# Reshaping a nanobody against a DsrE/DsrF/DsrH-like protein

The target is a DsrE/DsrF/DsrH-like protein from Micrococcales.

Target sequence: MSDLKIAVVILETLENNNARVYRGLKTALEFKAAGDDVIVMFDGSGVETLAKIADAGHPMNGLISALGDTIIGACEFCAKSHKVFEPIRDGGFPLLSDNGGEASVRKLVVDGYQIMNF

Starting nanobody, numbered sequentially along its chain: QVQLQESGGGLVQPGGSLRLSCAASGFTLSVRNMSWVRQAPGEGREWVSDIRGFDGTTFYADSVKGRFTIARDNVKNTLYLLMDSLKSDDTAVYYCARSFYGNAEDKKPIYQHWGQGTQVTVSS

Predicted starting complex, target first:
């Protein structure tokens, strides 16, 4: 099987579109199960999603556990501006800041990833 | 499919140097947080060094700071640990690992993928 390189970027909140978030996380799991080089990054308003579902009591927390180290982190600037920096940091997720305090999407493309936004 | 293969260990005299390598396959090192961890005989695992994949920021345990350097070659998809001024206390099996951060109660990394390890022995 060919190893695809996929970056699933979660931009959506559970409040605005729960199904889109769910679809994105499940899509990442599909690529992971196939043995592809897949990563998950939380960006924009999607940093709020990580802060909520990382909680062990949340119904979607099992998806975080199943993804494991497939989750590479969340945009640091976005986490601060959305006031979820501390819960993400305290949850042990990387905060990405290589683009002037933001996570670089260009880096993902340069590294050969196809981007799928959710 | 994720594979990590360490190499470069061996027997060295105190004050000597070694370069450990960790060849990665099935994933891209440049976007992953990677660690070196060691285990001395009869002891638990001890964190040695981290490199953040995204920005390349490096971190070191106090016991190795100034003597060890973590590095990577993104073209070869290979992680390195450059060890200088080796001491007998550095004798251990050295593992490279992909760091996992989750909703664990403590904030310590959890390592879901490990290499087989490479033995470093520092003795006169």
């Amino acid at each position: 099987m060919s190893d695809l390189k996929i970056a699933v970027v979660i931009l959506e909140t559970l409040e605005n579109n729960n199904a889109r978030v769910y679809r994105g996380l499940k899509t990442a799991l599909e690529f992971k199960a196939a043995g592809d080089d897949v990563i998950v990054m939380f960006d924009g308003s999607g940093v709020e999603t990580l802060a909520k579902i990382a909680d062990a009591g949340h119904p979607m927390n099992g998806l975080i556990s199943a993804l494991g180290d497939t989750i590479i982190g969340a945009c640091e600037f976005c986490a601060k501006s959305h006031k979820v920096f501390e819960p993400i940091r305290d949850g042990g997720f990387p905060l990405l800041s290589d683009n002037g305090g933001e996570a670089s999407v260009r880096k993902l493309v340069v590294d050969g990833y196809q981007i799928m936004n959710f | 499919q994720v594979q990590l293969q360490e190499s470069g260990g061996g027997l060295v005299q105190p004050g000597g140097s070694l370069r450990l390598s960790c060849a990665a396959s099935g994933f891209t090192l440049s976007v992953r947080n990677m660690s070196w961890v060691r285990q001395a005989p009869g002891e638990g695992r001890e964190w040695v060094s981290d490199i953040r994949g995204f920005d390349g920021t490096t971190f070191y345990a106090d016991s190795v700071k100034g003597r060890f350097t973590i590095a990577r070659d993104n073209v070869k998809n290979t992680l390195y640990l450059l060890m200088d001024s080796l001491k007998s206390d550095d004798t251990a099996v050295y593992y490279c690992a992909r760091s996992f951060y989750g909703n664990a109660e403590d904030k310590k990394p959890i390592y879901q993928h490990w290499g087989q390890g490479t033995q470093v022995t520092v003795s006169s």

Every structure here is predicted, and the binding outcomes are computed from those structures rather than measured.

## CDR3 and the target's loops

What happens when binder tyrosine 101, which rests on target Gly92, goes to arginine, and glycine 102, which grazes Gly91 and Gly92, goes to phenylalanine?

The variant is predicted to improve binding and becomes the current lead. Arg101 hydrogen-bonds to the target's Gly91 backbone and lies against Gly92 and Phe93, while Phe102 covers Gly92 and pairs backbones with it. Together they probably grip this loop better.

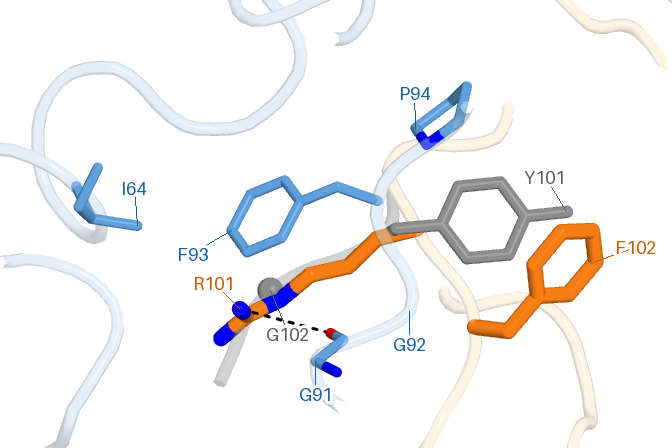
Tyrosine 101 to arginine and glycine 102 to phenylalanine near target Gly91, Gly92 and Phe93, with old side chains gray, new ones orange and target residues blue. Throughout, dashed lines are the polar contacts of just the one model drawn; the text counts only contacts that most of the models share.

What about binder phenylalanine 102 to proline at that Gly92 contact, plus glutamine 112 to glutamate, where glutamine meets target Gly68 and bonds to Asp69's backbone?

Predicted binding is greatly impaired. Proline lacks a backbone NH, and the Gly92 bond disappears. Glu112 gains a salt bridge to target Lys32 but brings negative charge beside Asp69. Either swap could be responsible.

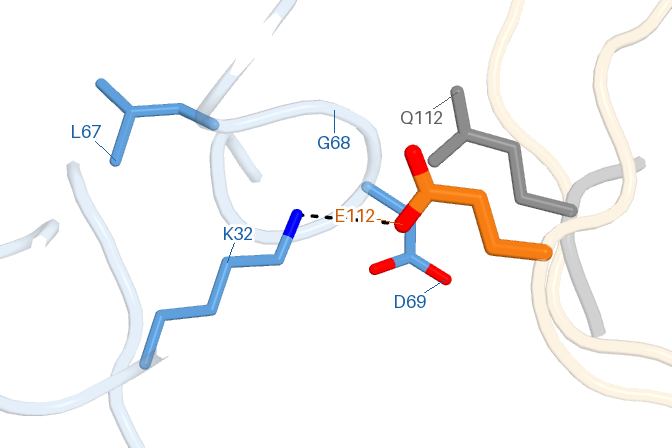
Glutamine 112 to glutamate near target Lys32, Gly68 and Asp69.

Suppose binder glutamine 112 goes to arginine instead, while serine 30, hydrogen-bonded to target Lys107 and Asp111, goes to lysine?

This is predicted to impair binding severely. The nanobody cannot be placed reliably on the target, so contacts offer no explanation.

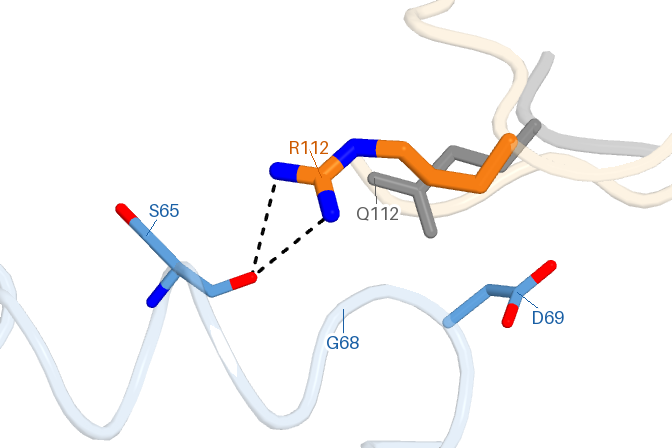
Glutamine 112 to arginine near target Ser65, Gly68 and Asp69.

## Side-chain fit across the three CDRs

What if binder valine 31, lying against target Asp111 and Tyr113, goes to isoleucine, and arginine 101, on the Gly91 loop, to threonine?

Modelled binding suffers greatly. Ile31 trades Asp111 for target Ile39 and Lys107. Thr101 bonds to Gly92's backbone but leaves Gly91 and Phe93, and binder Phe102 loses its backbone bond. A looser CDR3 is one plausible cause.

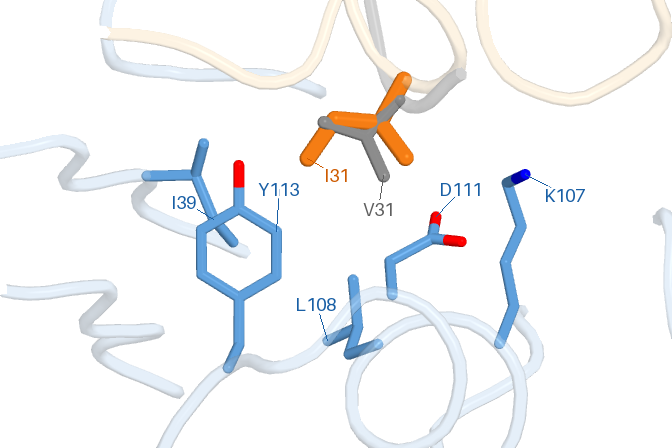
Valine 31 to isoleucine near target Ile39, Lys107, Asp111 and Tyr113.

Binder Phe27 brushes target Asp37, and binder Phe54 nestles among target Ile72, Leu96, Asp98, Lys107 and Leu108. What follows from phenylalanine 27 to tyrosine with phenylalanine 54 to leucine?

The pair is predicted to impair binding sharply. Tyr27 hydrogen-bonds to target Asp69, but Leu54 no longer reaches Ile72 or Leu108, and CDR1 contacts rearrange. Leucine may underfill this largely hydrophobic patch.

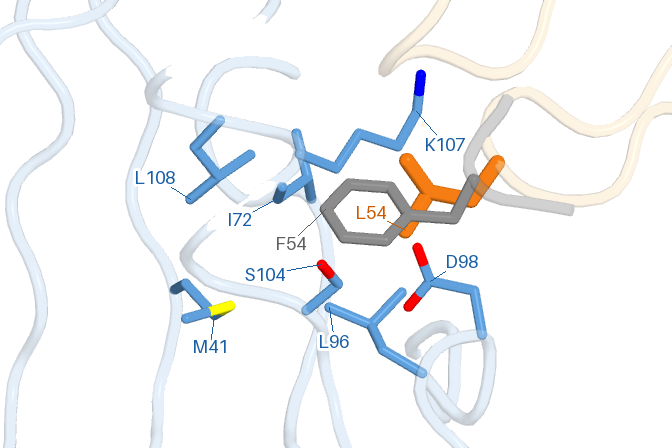
Phenylalanine 54 to leucine near target Ile72, Leu96, Lys107 and Leu108.

How does the binder fare with arginine 101 to tyrosine and glutamine 112 to aspartate, replacing its links to the backbones of target Gly91 and Asp69?

Predicted binding is heavily impaired. Tyr101 only skims target Gly92 and Pro94, binder Phe102 loses its backbone bond, and Asp112 sits near the like-charged Asp69. Lost hydrogen bonds and repulsion may both contribute.

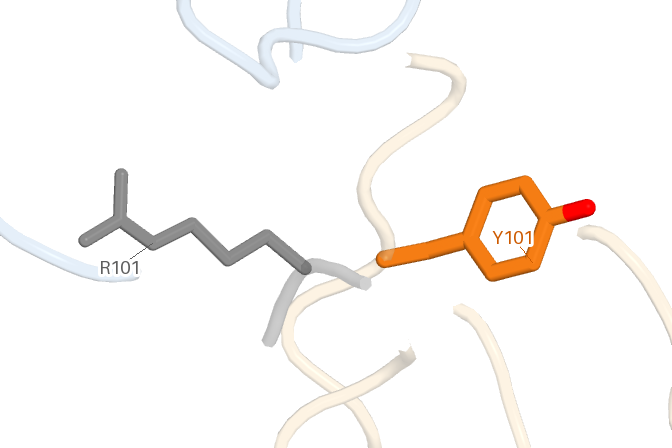
Arginine 101 to tyrosine, with the old binder laid onto the new pose.

What about binder arginine 101 to glutamine on the target's Gly91 loop, with alanine 104, faintly touching target Asp90, changed to histidine?

The swaps are predicted to impair binding. Gln101 keeps the Gly91 bond but loses target Phe93, His104 finds no lasting partner, and binder Phe102 stops packing against Gly92. Arginine's longer reach may matter.

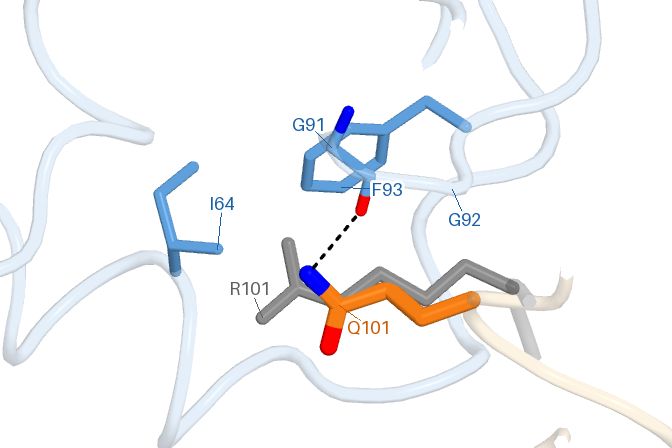
Arginine 101 to glutamine near target Gly91, Gly92 and Phe93.

Binder Phe100 sits against target Gly68, Asp69 and Phe93. What comes of phenylalanine 100 to tryptophan, with arginine 101 to tyrosine at the Gly91 contact?

Computed binding is impaired. Trp100 keeps the same partners, and Tyr101 meets target Gly92 and Phe93 without bonding to Gly91. That missing bond is a likely cause.

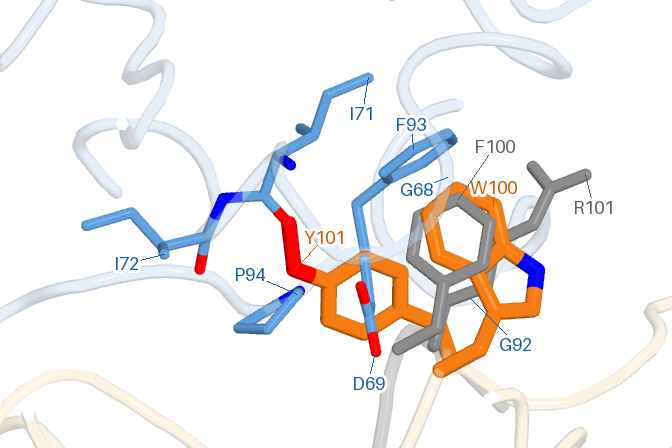
Phenylalanine 100 to tryptophan and arginine 101 to tyrosine near target Gly68, Asp69, Gly92 and Phe93.

What if binder phenylalanine 54, in the patch around target Leu96, goes to glutamate, and glutamine 112, against Gly68 and Asp69, to histidine?

A large impairment of binding is predicted. Glu54 hydrogen-bonds to target Ser97 and Asp98's backbone, but abandons Ile72 and Leu108 and faces Asp98's negative charge. His112 loses the Asp69 backbone bond, and binder Phe102 its Gly92 bond. The new polar contacts apparently cannot repay these losses.

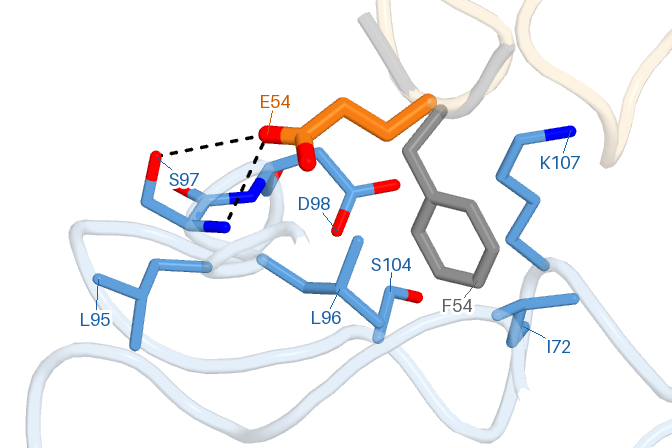
Phenylalanine 54 to glutamate near target Ile72, Leu96, Ser97 and Asp98.

How does binder phenylalanine 100 to tryptophan, against target Gly68, Asp69 and Phe93, combine with phenylalanine 102 to glutamine at Gly92?

This variant is predicted to improve binding and takes over as the current lead. Trp100 also reaches target Ile64 and Ile71 and hydrogen-bonds to the Gly68 and Ile71 backbones. Gln102 retains the Gly92 bond, and binder Gln1 pairs backbones with target Gly35. The larger ring may help, although it did not make these extra contacts alongside Tyr101 and Phe102.

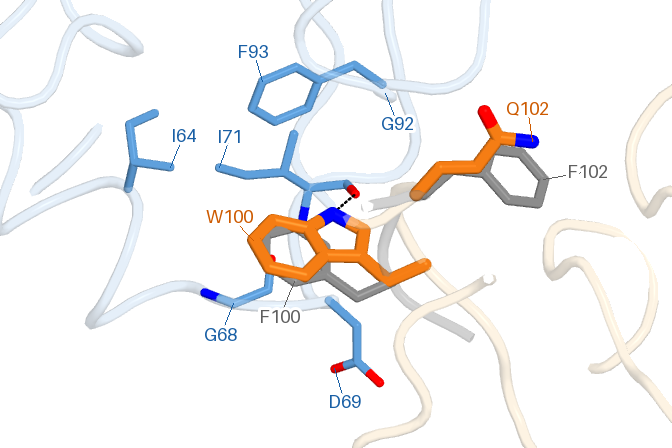
Phenylalanine 100 to tryptophan and phenylalanine 102 to glutamine near target Ile64, Gly68, Ile71 and Gly92.

## CDR1, CDR3 and the surface around target Asp69

What follows when binder glycine 26, just grazing target Asp37, goes to glutamate, and glutamine 102, bonded to Gly92, to leucine?

Predicted binding is essentially unchanged, so neither swap is kept. Glu26 lies near the like-charged target Asp3, and binder Gln1 loses its Gly35 bond. Leu102 rests on Gly92 and preserves the backbone pairing, which evidently tolerates different side chains.

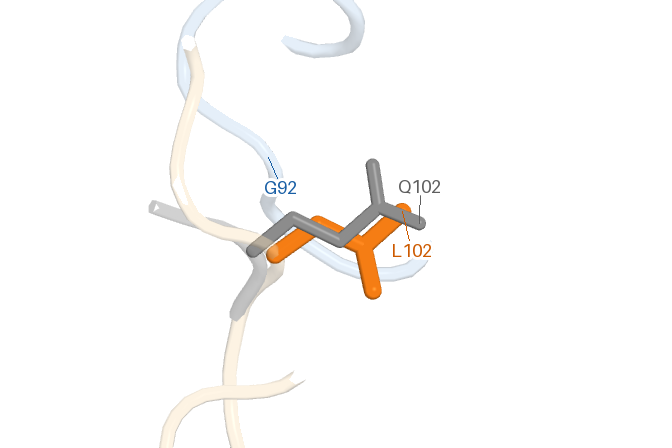
Glutamine 102 to leucine beside target Gly92.

Binder Arg32 bonds to target Asp69's backbone and leans on Ile72, while binder Ile110 has no steady contact. What about arginine 32 to histidine with isoleucine 110 to threonine?

Binding is predicted to improve, and both swaps join the current lead. His32 only brushes target Ile39, Asp69 and Ile72, Thr110 finds no partner, and binder Trp100 loses its Ile71 hydrogen bond. The contacts do not explain the gain.

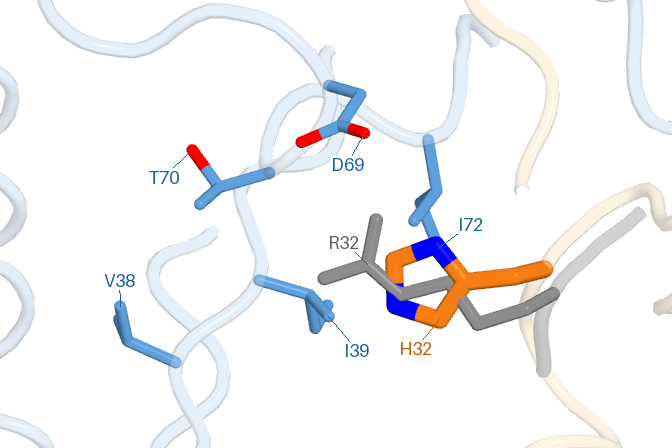
Arginine 32 to histidine near target Ile39, Asp69 and Ile72.

Suppose binder glutamine 102, on target Gly92, returns to phenylalanine, and binder lysine 107, without a regular target partner, goes to glycine?

Modelled binding stays about level, and the current lead stands. Phe102 keeps the backbone bond and adds target Pro94, while Gly107 remains unengaged. Extra packing here seems to add little.

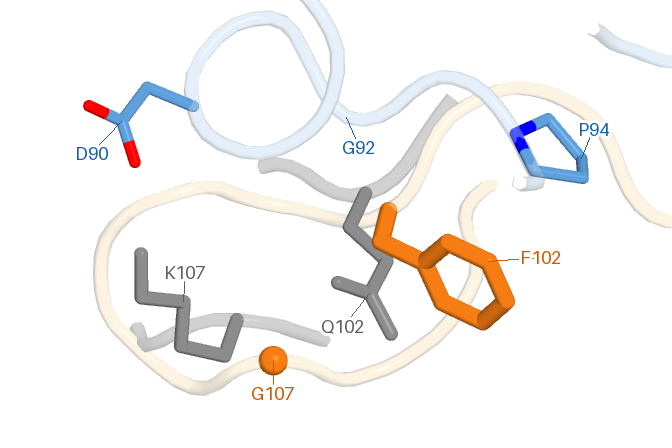
Glutamine 102 to phenylalanine and lysine 107 to glycine, with target Asp90, Gly92 and Pro94.

What if binder histidine 32, lightly touching target Ile39, Asp69 and Ile72, reverts to arginine, while asparagine 33, skimming Pro94, goes to aspartate?

This is predicted to impair binding. Arg32 regains its Asp69 and Ile72 contacts, and Asp33 still only skims Pro94, so contacts give no clear reason. Both comparisons are consistent with histidine suiting position 32 better, but neither isolates it.

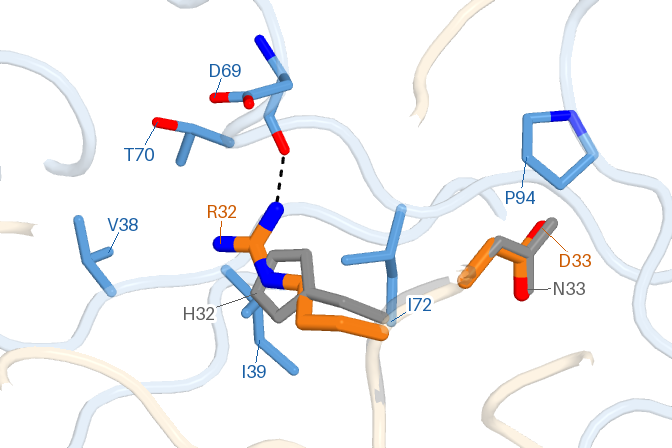
Histidine 32 to arginine and asparagine 33 to aspartate near target Asp69, Ile72 and Pro94.

Binder Arg98 forms a salt bridge with target Asp69, which binder Ser99 scarcely reaches. What do arginine 98 to tyrosine and serine 99 to glycine do?

They are predicted to impair binding greatly. Tyr98 lies against Asp69 and bonds to its backbone, but the salt bridge is gone. Binder Trp100 leaves target Gly68 and Asp69, and binder Gln112 leaves Gly68. Lost charge pairing, or a loop loosened by glycine, could explain this.

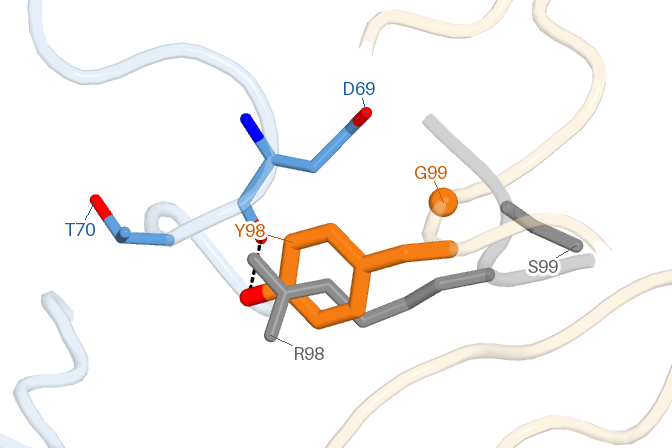
Arginine 98 to tyrosine and serine 99 to glycine near target Asp69 and Thr70.

## The whole interface

Which design comes out best?

It carries arginine 32 to histidine, phenylalanine 100 to tryptophan, tyrosine 101 to arginine, glycine 102 to glutamine and isoleucine 110 to threonine. Its interface is modelled confidently, and its predicted binding is far better than the starting nanobody's.

Its sequence: QVQLQESGGGLVQPGGSLRLSCAASGFTLSVHNMSWVRQAPGEGREWVSDIRGFDGTTFYADSVKGRFTIARDNVKNTLYLLMDSLKSDDTAVYYCARSWRQNAEDKKPTYQHWGQGTQVTVSS

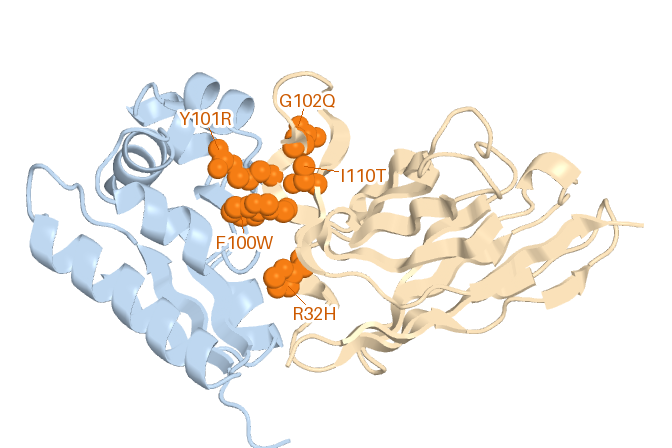
The final complex, with the target pale blue, the binder pale orange and side chains that differ from the start as orange spheres.

What does this target want from a binder?

Because swaps come in pairs, single-position preferences are inferences. Around target Asp69, the predictions favor a positive binder Arg98, a neutral, hydrogen-bonding Gln112 and a large aromatic at 100. Along the target's Gly91 to Phe93 loop, they favor Arg101, the only residue tried there that both bonds to Gly91 and reaches Phe93. Binder position 102 accepts glutamine, leucine or phenylalanine, all of which pair backbones with Gly92.

Elsewhere, they favor aromatic Phe54 against target Ile72, Leu96 and Leu108, and tentatively histidine at binder position 32. The binder's small, polar Thr28 and Ser30 supply CDR1's hydrogen bonds and its His113 bonds to Asp69, though positions 28 and 113 go untested.

The predictions argue against acidic side chains near target Asp69 or Asp98, proline at binder position 102, a smaller residue at 54, and replacing binder Arg98, Arg101 or Gln112.